# Reading the interface of a minibinder against a SocA-like Panacea domain

The target is a bacterial antitoxin SocA-like Panacea domain-containing protein.

Target sequence: MYSIYQIAGWFFSKEYAMSSKKLQKLCWYAYSWYIALNSDPEDGHLERLITDVPGAEAWVHGPVFRDLYTDFRYNEYTKTKNAQIENLDKDTLDFLERIWNVYGSFSGEQLEEMTHNEAPWMNARKDVDKFESSNKLINDRDIFQEYLNR

Starting minibinder sequence: DPRHVDVRLRRRARVRRVLPVNDATDELDRVELIVDIERLPDGSLRAEASLRTKQPEARAGAFVLPGGIVAAVVVYPDGDELVPRLFEIRVR

Co-folded model of the target and the binder:
Amino acid sequence: MYSIYQIAGWFFSKEYAMSSKKLQKLCWYAYSWYIALNSDPEDGHLERLITDVPGAEAWVHGPVFRDLYTDFRYNEYTKTKNAQIENLDKDTLDFLERIWNVYGSFSGEQLEEMTHNEAPWMNARKDVDKFESSNKLINDRDIFQEYLNR
Amino acid sequence: DPRHVDVRLRRRARVRRVLPVNDATDELDRVELIVDIERLPDGSLRAEASLRTKQPEARAGAFVLPGGIVAAVVVYPDGDELVPRLFEIRVR
């Protein structure tokens, strides 16, 4: 499928001055809904849109893709800005437009608050104090359960 | 269950839902979900969600799932939370 930098790069093409928090959460919702919509639970296999990372980590301020954070914090988004987004196929572009139509007009702070009220993030932090740092990966099966059962 | 609706269509249908707002019988906070569903000539479905509301923060989108199911995702203010809600529409 695609890299975290290609998906993030596509969201950059929609909004020039997007905050790092907003970008992370949009990538999170694209990752999450793809799993929910394209996976077969009887199969035991979950389908992933983003395949160059192990998933998102349950940070204090919501889900974060660590490699994307590193590109932001230490690399001025160079990988994200240079990603080949023209390689995204038509079905993926249509999917990302639908994610954008639902989530794209929210602020990063609104998106963060939304993730704090969802089981995937909450479950990954169940043994972590409210303001304690954590890099625990969010469970893909919890994502599947959250969005199709909510 | 109000989150699950069955609909029968040959070509087009429109599903309407007034969404619950907690604490409020405040009519200014009303949010109505509208899901337009079309059956294409190849038998597949196309769906679009929209909202009728004065709430500027409310958003909706639709996803077509296997088995003739349309998932409408709605995010709207309900108290001090802004949490996605899911409505499933089974199409026959």

All structures and binding effects described here are predicted by computation, and none has been measured.

## Trial 1: L28A and D29N

The replacements L28A and D29N fall in a binder loop where neither Leu28 nor Asp29 keeps any contact with the target. Together they are predicted to improve binding greatly over the starting design, and this variant becomes the template, the best design so far on which further replacements are made.

Ala28 and Asn29 do not engage the target either, although binder Leu86 now rests against target Arg150. The contacts do not explain so large a gain; an indirect effect through the loop's conformation is possible.

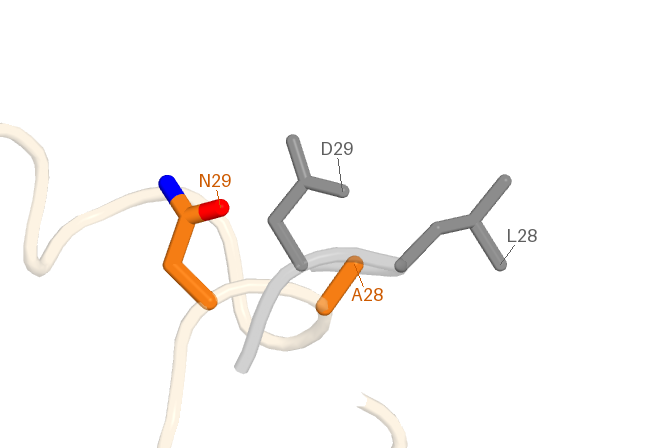
L28A and D29N, with old side chains gray and new ones orange; target residues, blue in other close-ups, are too distant to draw. The close-ups each come from a single predicted structure, whose polar contacts are dashed; the text goes by what most predictions agree on, which may be fewer bonds.

## Trial 2: E88R

E88R reverses a charge on binder strand 7, where Glu88 has no lasting target contact. The replacement is predicted to improve binding and joins the template.

Arg88 just grazes target Leu148, while binder Val75 gains contact with target Val102. Removing an acid near the target's C-terminal carboxylate may help, but so light a touch leaves the reason uncertain.

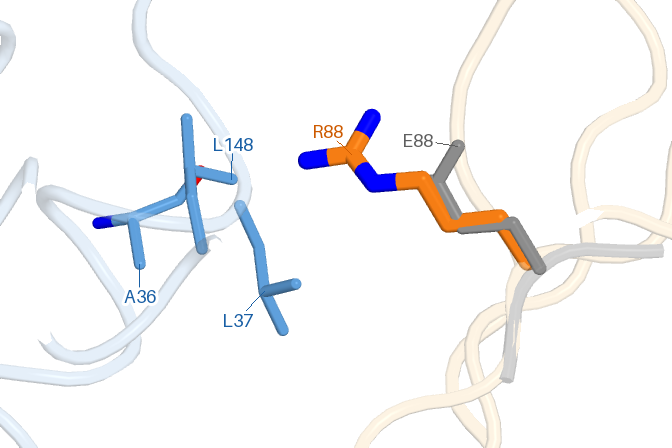
E88R beside target Ala36, Leu37 and Leu148.

## Trial 3: R59L, A60Y and F63W

R59L, A60Y and F63W all lie on binder strand 5. Arg59 lies across target Val102 and Phe106 and hydrogen-bonds to Ser105, Ala60 brushes target Asn101 and Val102, and Phe63 nestles among target Leu37, Phe95, Arg98 and Ile99. The combination is predicted to impair binding severely, so the template stands.

The binder can no longer be placed reliably on the target. Larger rings may crowd the helical surface, and leucine cannot keep the side-chain hydrogen bond, but these effects cannot be separated.

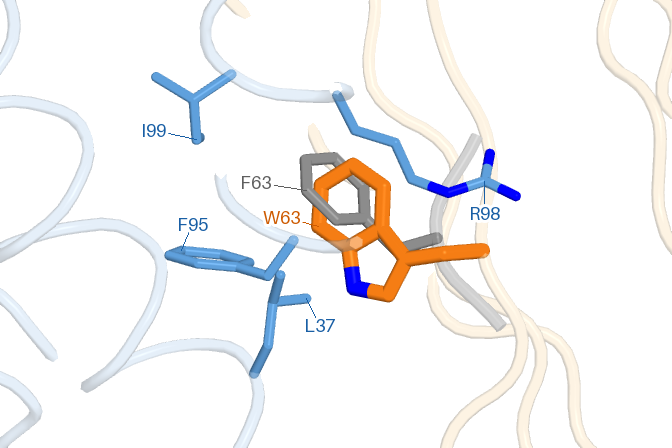
F63W with target Leu37, Phe95, Arg98 and Ile99.

## Trial 4: R3D

Binder Arg3, in the N-terminal loop, hydrogen-bonds to the backbone of target Asn149 and Arg150. R3D is predicted to impair binding sharply and is dropped.

Asp3 finds no stable partner and the binder shifts. Its Phe63 and Ala71 meet target Trp33, but Glu48 loses its salt bridge to target Arg98, Glu57 its hydrogen bond to target Gln110, and Val73 its contact with target Val102. Arginine probably tethers the end of the target chain, which a short acid with no side-chain donor cannot do.

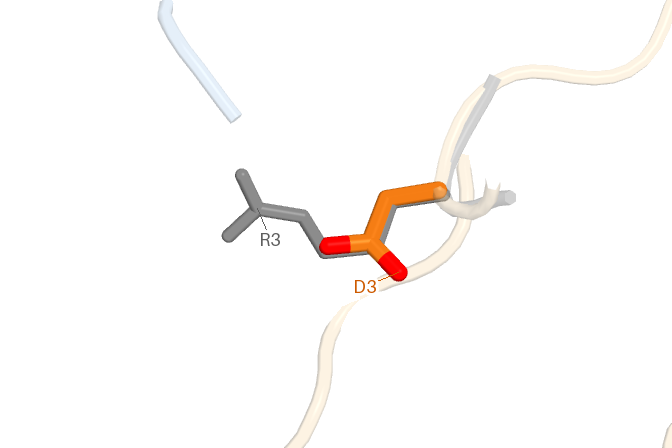
R3D, with the old binder laid onto the new pose and no target residue near enough to draw.

## Trial 5: E48R, R59E and F63D

This trial combines E48R on binder strand 4 with R59E and F63D on strand 5. Glu48 pairs with target Arg98, Arg59 spans target Val102, Ser105 and Phe106, and Phe63 covers the nonpolar patch around target Leu37 and Ile99. The set is predicted to impair binding heavily and is not kept.

No dependable binding mode emerges. Arg48 would face a like charge and Asp63 would bury a carboxylate among hydrocarbons, both plausible costs alongside the loss of Arg59.

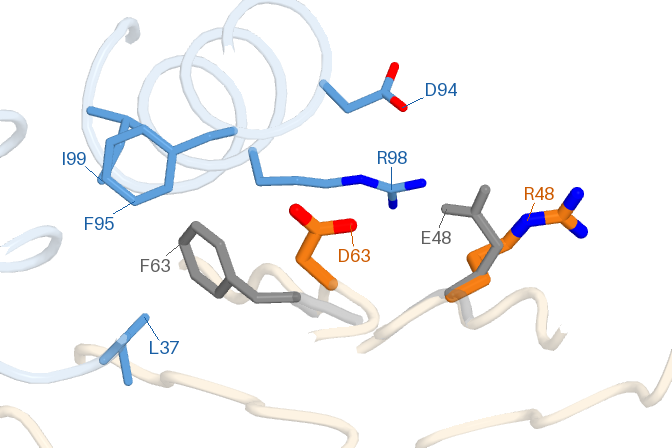
F63D and E48R laid onto the template's pose, near target Leu37, Asp94, Phe95, Arg98 and Ile99.

## Trial 6: R85K

R85K exchanges one basic residue for another on binder strand 7, where Arg85 only skims target Arg150. Binding is predicted to stay essentially unchanged, and the template keeps arginine.

Lys85 makes the same glancing contact. With the charge preserved and little interaction at stake, the target presumably has no way to distinguish them.

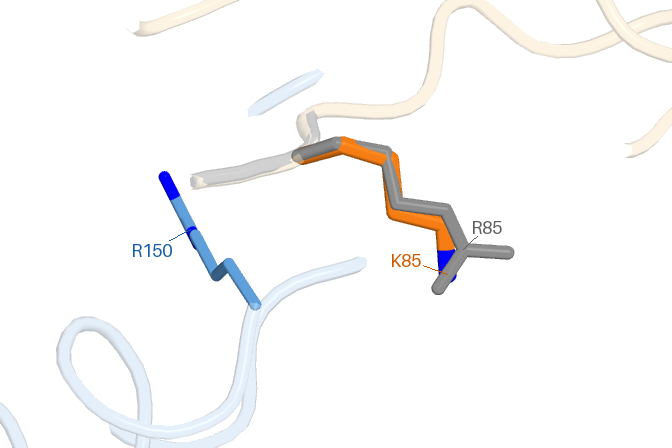
R85K next to target Arg150.

## Trial 7: A47V, A60F and F63I

A47V on binder strand 4 accompanies A60F and F63I on strand 5. The Ala47 backbone hydrogen-bonds to target Arg98, Ala60 lightly meets target Asn101 and Val102, and Phe63 sits against target Leu37, Phe95, Arg98 and Ile99. These replacements are predicted to impair binding strongly, leaving the template as it is.

The modelled complex is too uncertain to assign contacts. Added bulk at the alanines may hold the sheet off the target helix, while isoleucine may fill the ring's space poorly.

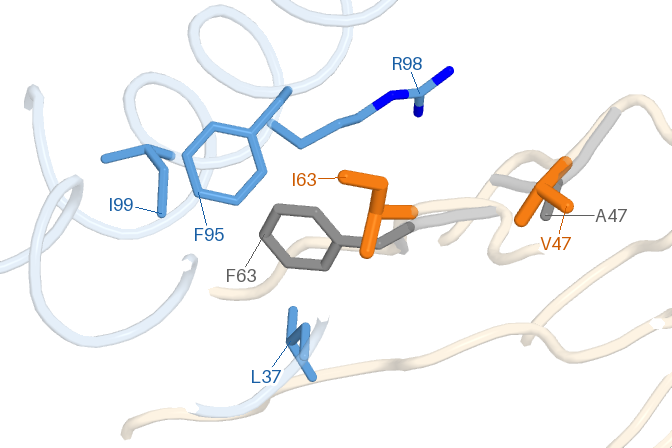
F63I and A47V laid onto the template's pose, with target Leu37, Phe95, Arg98 and Ile99.

## Trial 8: A47W

A47W puts an indole on binder strand 4, where the Ala47 backbone accepts a hydrogen bond from target Arg98. This single replacement is predicted to impair binding greatly and is set aside.

Trp47 leans on Arg98, but the backbone hydrogen bond disappears, as does the salt bridge from binder Glu48. The new packing appears to be a poor exchange for the polar interactions that held the arginine.

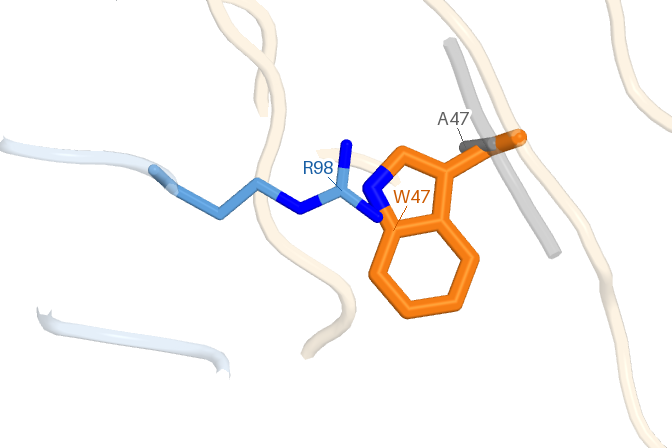
A47W beside target Arg98.

## Trial 9: R59S and A62E

On binder strand 5, R59S shortens the arginine that reaches target Val102, Ser105 and Phe106, and A62E replaces an alanine whose backbone hydrogen-bonds to target Arg98. The pair is predicted to leave binding about the same and is not carried forward.

Ser59 touches target Val102 and hydrogen-bonds to its backbone, and binder Arg3 settles against target Arg150. Glu62 forms a salt bridge with target Arg98, which gives up binder Ala47 and Glu48. Gains and losses may simply balance, with Arg98 trading one acid for another.

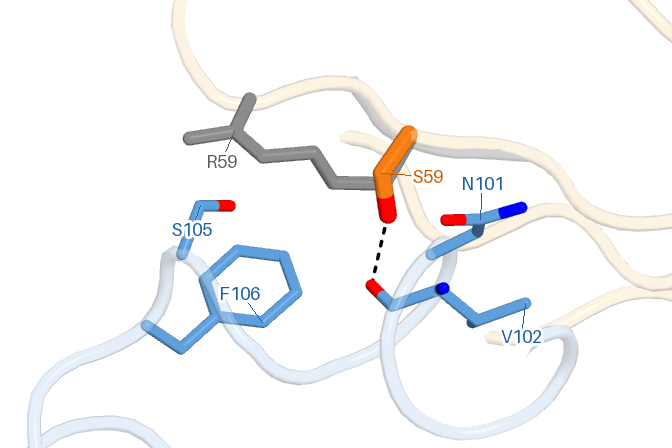
R59S with target Asn101, Val102, Ser105 and Phe106.

## Trial 10: E48K and F63Y

E48K reverses the charge of the binder glutamate paired with target Arg98, and F63Y adds a hydroxyl to the ring lodged among target Leu37, Phe95, Arg98 and Ile99. Together they are predicted to impair binding severely, and neither is retained.

The binder finds no convincing position. Lysine may repel Arg98, and the hydroxyl may lack room or a polar partner; either or both could be responsible.

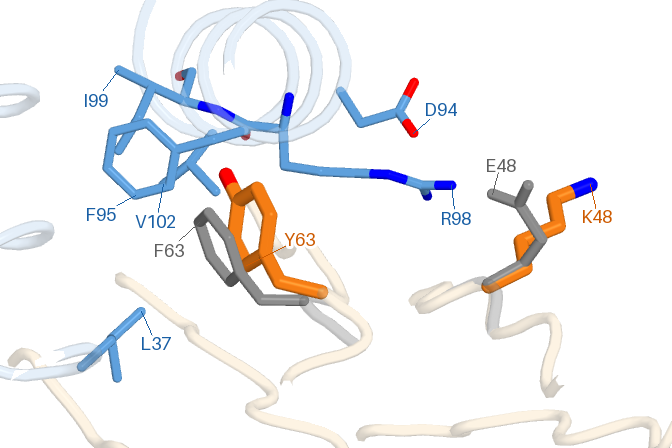
F63Y and E48K laid onto the template's pose, near target Leu37, Asp94, Phe95, Arg98, Ile99 and Val102.

## Trial 11: F63I, L65A and L86V

F63I, L65A and L86V trim the binder's hydrophobic face. On strand 5, Phe63 covers the patch around target Phe95 and Ile99, and Leu65 meets target Leu37; on strand 7, Leu86 touches target Trp33, Leu37, Leu148 and Arg150. The trimming is predicted to impair binding by a wide margin, so the template holds.

Ile63 contacts target Trp33, Leu37 and Arg98 but misses Phe95 and Ile99. Ala65 still reaches Leu37, whereas Val86 keeps only Trp33. Despite some new contacts elsewhere, the smaller side chains probably leave the interface underfilled.

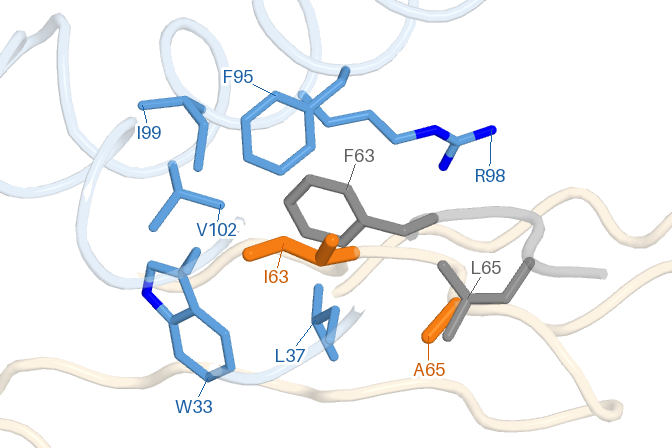
F63I and L65A with target Trp33, Leu37, Phe95, Arg98, Ile99 and Val102.

## Trial 12: V75W

Val75, on binder strand 6, fits against target Val102, Tyr103 and Phe106. V75W is predicted to impair binding drastically, and valine stays.

No trustworthy arrangement of the complex remains. Since both residues are hydrophobic, size is the likely problem: a space suited to valine seems unable to take an indole.

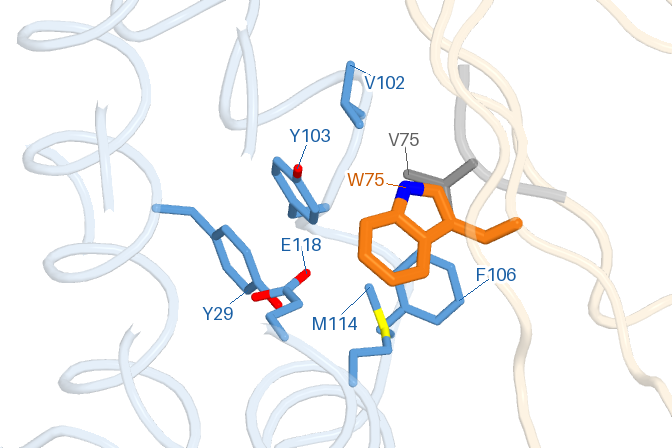
V75W among target Tyr29, Val102, Tyr103, Phe106, Met114 and Glu118.

## Trial 13: R59Q, E81D and R88H

R59Q alters the strand 5 arginine that contacts target Val102, Ser105 and Phe106. E81D and R88H lie on binder strand 7, where Glu81 brushes target Asn117 and Arg88 brushes target Leu148. The trio is predicted to impair binding strongly and is discarded.

Gln59 keeps Ser105 and Phe106 but loses Val102, Asp81 makes no persistent contact, and His88 hydrogen-bonds to the backbone of target Tyr147 and Leu148. Meanwhile binder Ala47 and Glu48 release target Arg98, and binder Arg3 releases target Asn149. These losses may outweigh the new contacts.

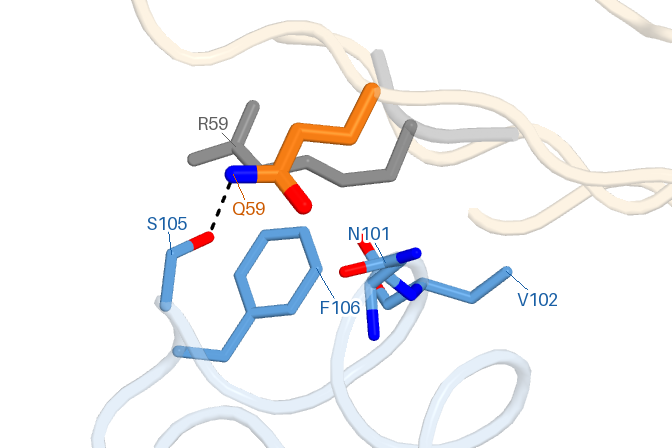
R59Q with target Asn101, Val102, Ser105 and Phe106.

## Trial 14: R3L, E57R and L65F

R3L and E57R replace binder loop residues that hydrogen-bond to the target's C-terminal backbone and Gln110, respectively, while L65F enlarges the strand 5 leucine resting on target Leu37. This variant is predicted to impair binding greatly and does not displace the template.

The binder moves. Phe65 spreads over target Trp33, Leu37 and Leu148, but Leu3 disengages, Arg57 scarcely reaches Gln110, and binder Ala47 and Glu48 lose their bonds to target Arg98. Broader hydrophobic contact apparently fails to compensate for the polar anchors.

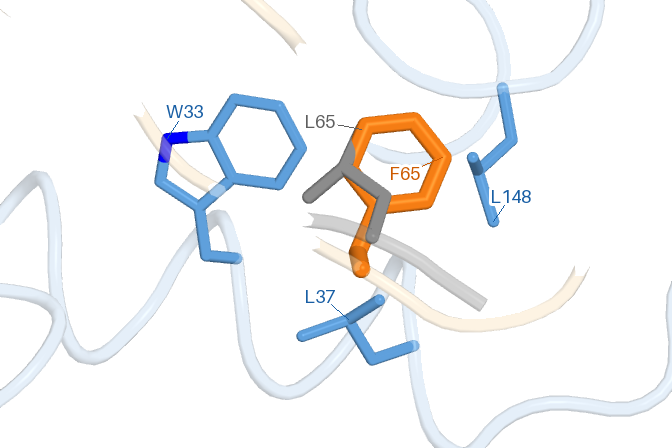
L65F, with the old binder laid onto the new pose, beside target Trp33, Leu37 and Leu148.

## Trial 15: G61Y and A71W

G61Y and A71W add aromatic rings to binder strands 5 and 6, where Gly61 just touches target Val102 and Ala71 just touches target Leu37. They are predicted to impair binding severely, and the template is unchanged.

The binder's placement becomes unreliable. These small residues may be what lets the sheet approach the helices, so sparse contact need not mean spare room.

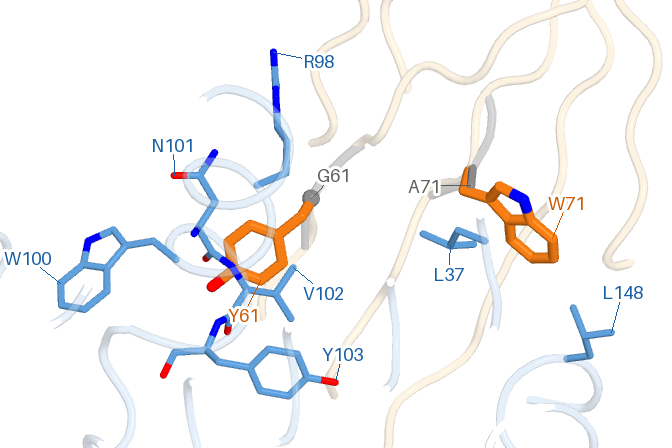
A71W and G61Y laid onto the template's pose, near target Leu37, Arg98, Asn101, Val102 and Leu148.

## Trial 16: R3M and L86A

R3M replaces the binder arginine bonded to the backbone of target Asn149 and Arg150, and L86A truncates the leucine seated against target Trp33, Leu37, Leu148 and Arg150. The result is predicted to impair binding heavily and is not adopted.

Met3 lies along Arg150 without the hydrogen bonds, Ala86 only grazes Trp33 and Arg150, and binder Glu57 loses its bond to target Gln110. Both replacements plausibly loosen the modelled hold on the target's C-terminal region.

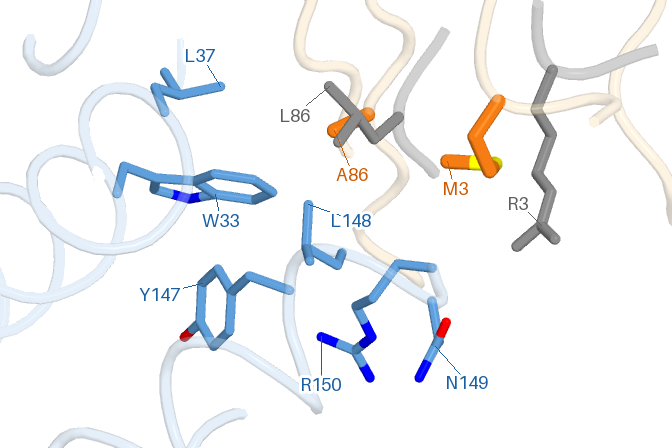
L86A and R3M with target Trp33, Leu37 and Tyr147 through Arg150.

## Trial 17: R17L, P77R and E81R

R17L, P77R and E81R fall on binder strands 2, 6 and 7. Arg17 and Pro77 have no sustained target contact, and Glu81 only skims target Asn117. The set is predicted to improve binding, and all three enter the template.

Arg81 lies against Asn117 and hydrogen-bonds to it, while Leu17 and Arg77 stay out of contact. Arginine's reach and donor groups suit that polar partner, but indirect contributions from the other replacements cannot be excluded.

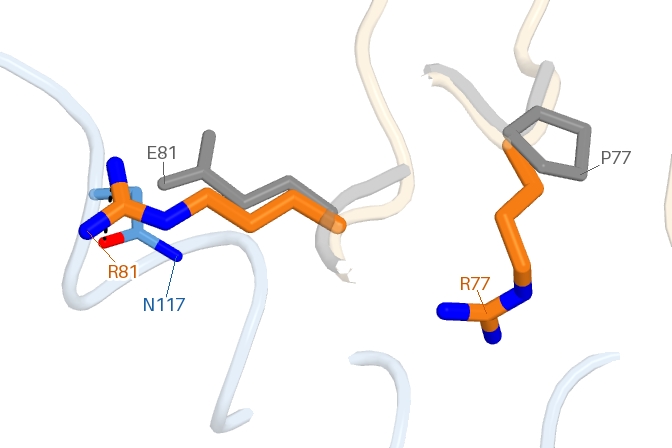
E81R and P77R with target Asn117.

## Trial 18: P84W

P84W replaces the proline on binder strand 7 that rests against target Arg150. It is predicted to impair binding sharply, so proline is kept.

Trp84 hydrogen-bonds to target Glu118, contacts Tyr147 and Arg150, and bonds to Arg150 through its backbone. However, binder Val75 parts from target Val102 and Tyr103, and binder Leu86 from target Leu148. The indole may gain its contacts by propping open the central hydrophobic interface.

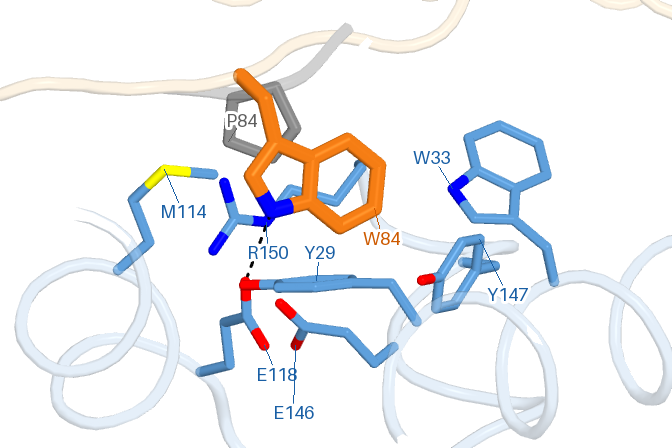
P84W among target Tyr29, Trp33, Met114, Glu118, Tyr147 and Arg150.

## The final design and what the target wants

The best design overall is the template from trial 17, carrying R17L, L28A, D29N, P77R, E81R and E88R. These replacements are predicted to improve binding greatly over the start, and the interface is modelled with confidence.

Final minibinder sequence: DPRHVDVRLRRRARVRLVLPVNDATDEANRVELIVDIERLPDGSLRAEASLRTKQPEARAGAFVLPGGIVAAVVVYRDGDRLVPRLFRIRVR

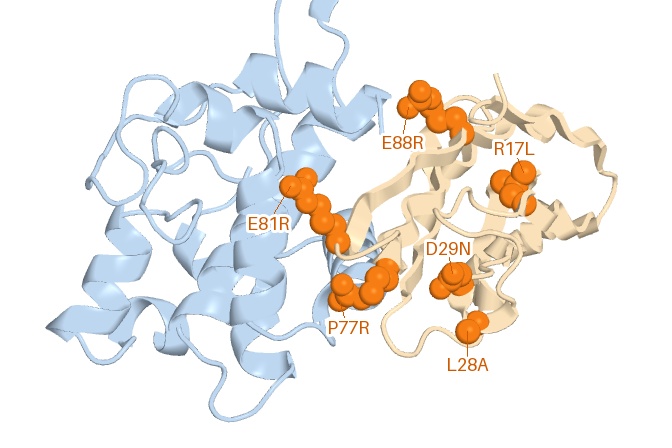
The final complex, with the target pale blue, the binder pale orange and side chains that differ from the start as orange spheres.

The predictions favor a closely fitted hydrophobic sheet. Binder Phe63 covers target Leu37, Phe95 and Ile99, a compact Val75 meets target Val102, Tyr103 and Phe106, and Leu86 spans target Trp33 and Leu148. Binder Leu65, Val73 and Leu82 complete this face, though none is tested alone.

Around it, they favor specific polar partners: binder Arg3 for the target's C-terminal backbone, and a small residue at 47 with a nearby acid, here Glu48, for target Arg98. Binder Glu57 and Arg59 also form hydrogen bonds, although serine at 59 is tolerated alongside Glu62. The predicted gains come from outside the core: Arg88, Arg81 together with Leu17 and Arg77, and the unexplained loop pair Ala28 and Asn29.

The predictions argue against tryptophan at binder positions 47, 75 and 84, and aspartate at 3. On the less specific evidence of combined replacements, they also disfavor aromatic rings at 60, 61 and 71, a positive charge at 48, a smaller residue at 86, and every alternative tried for Phe63. A new contact seems worth having only when the central packing survives and target Arg98 keeps a polar partner.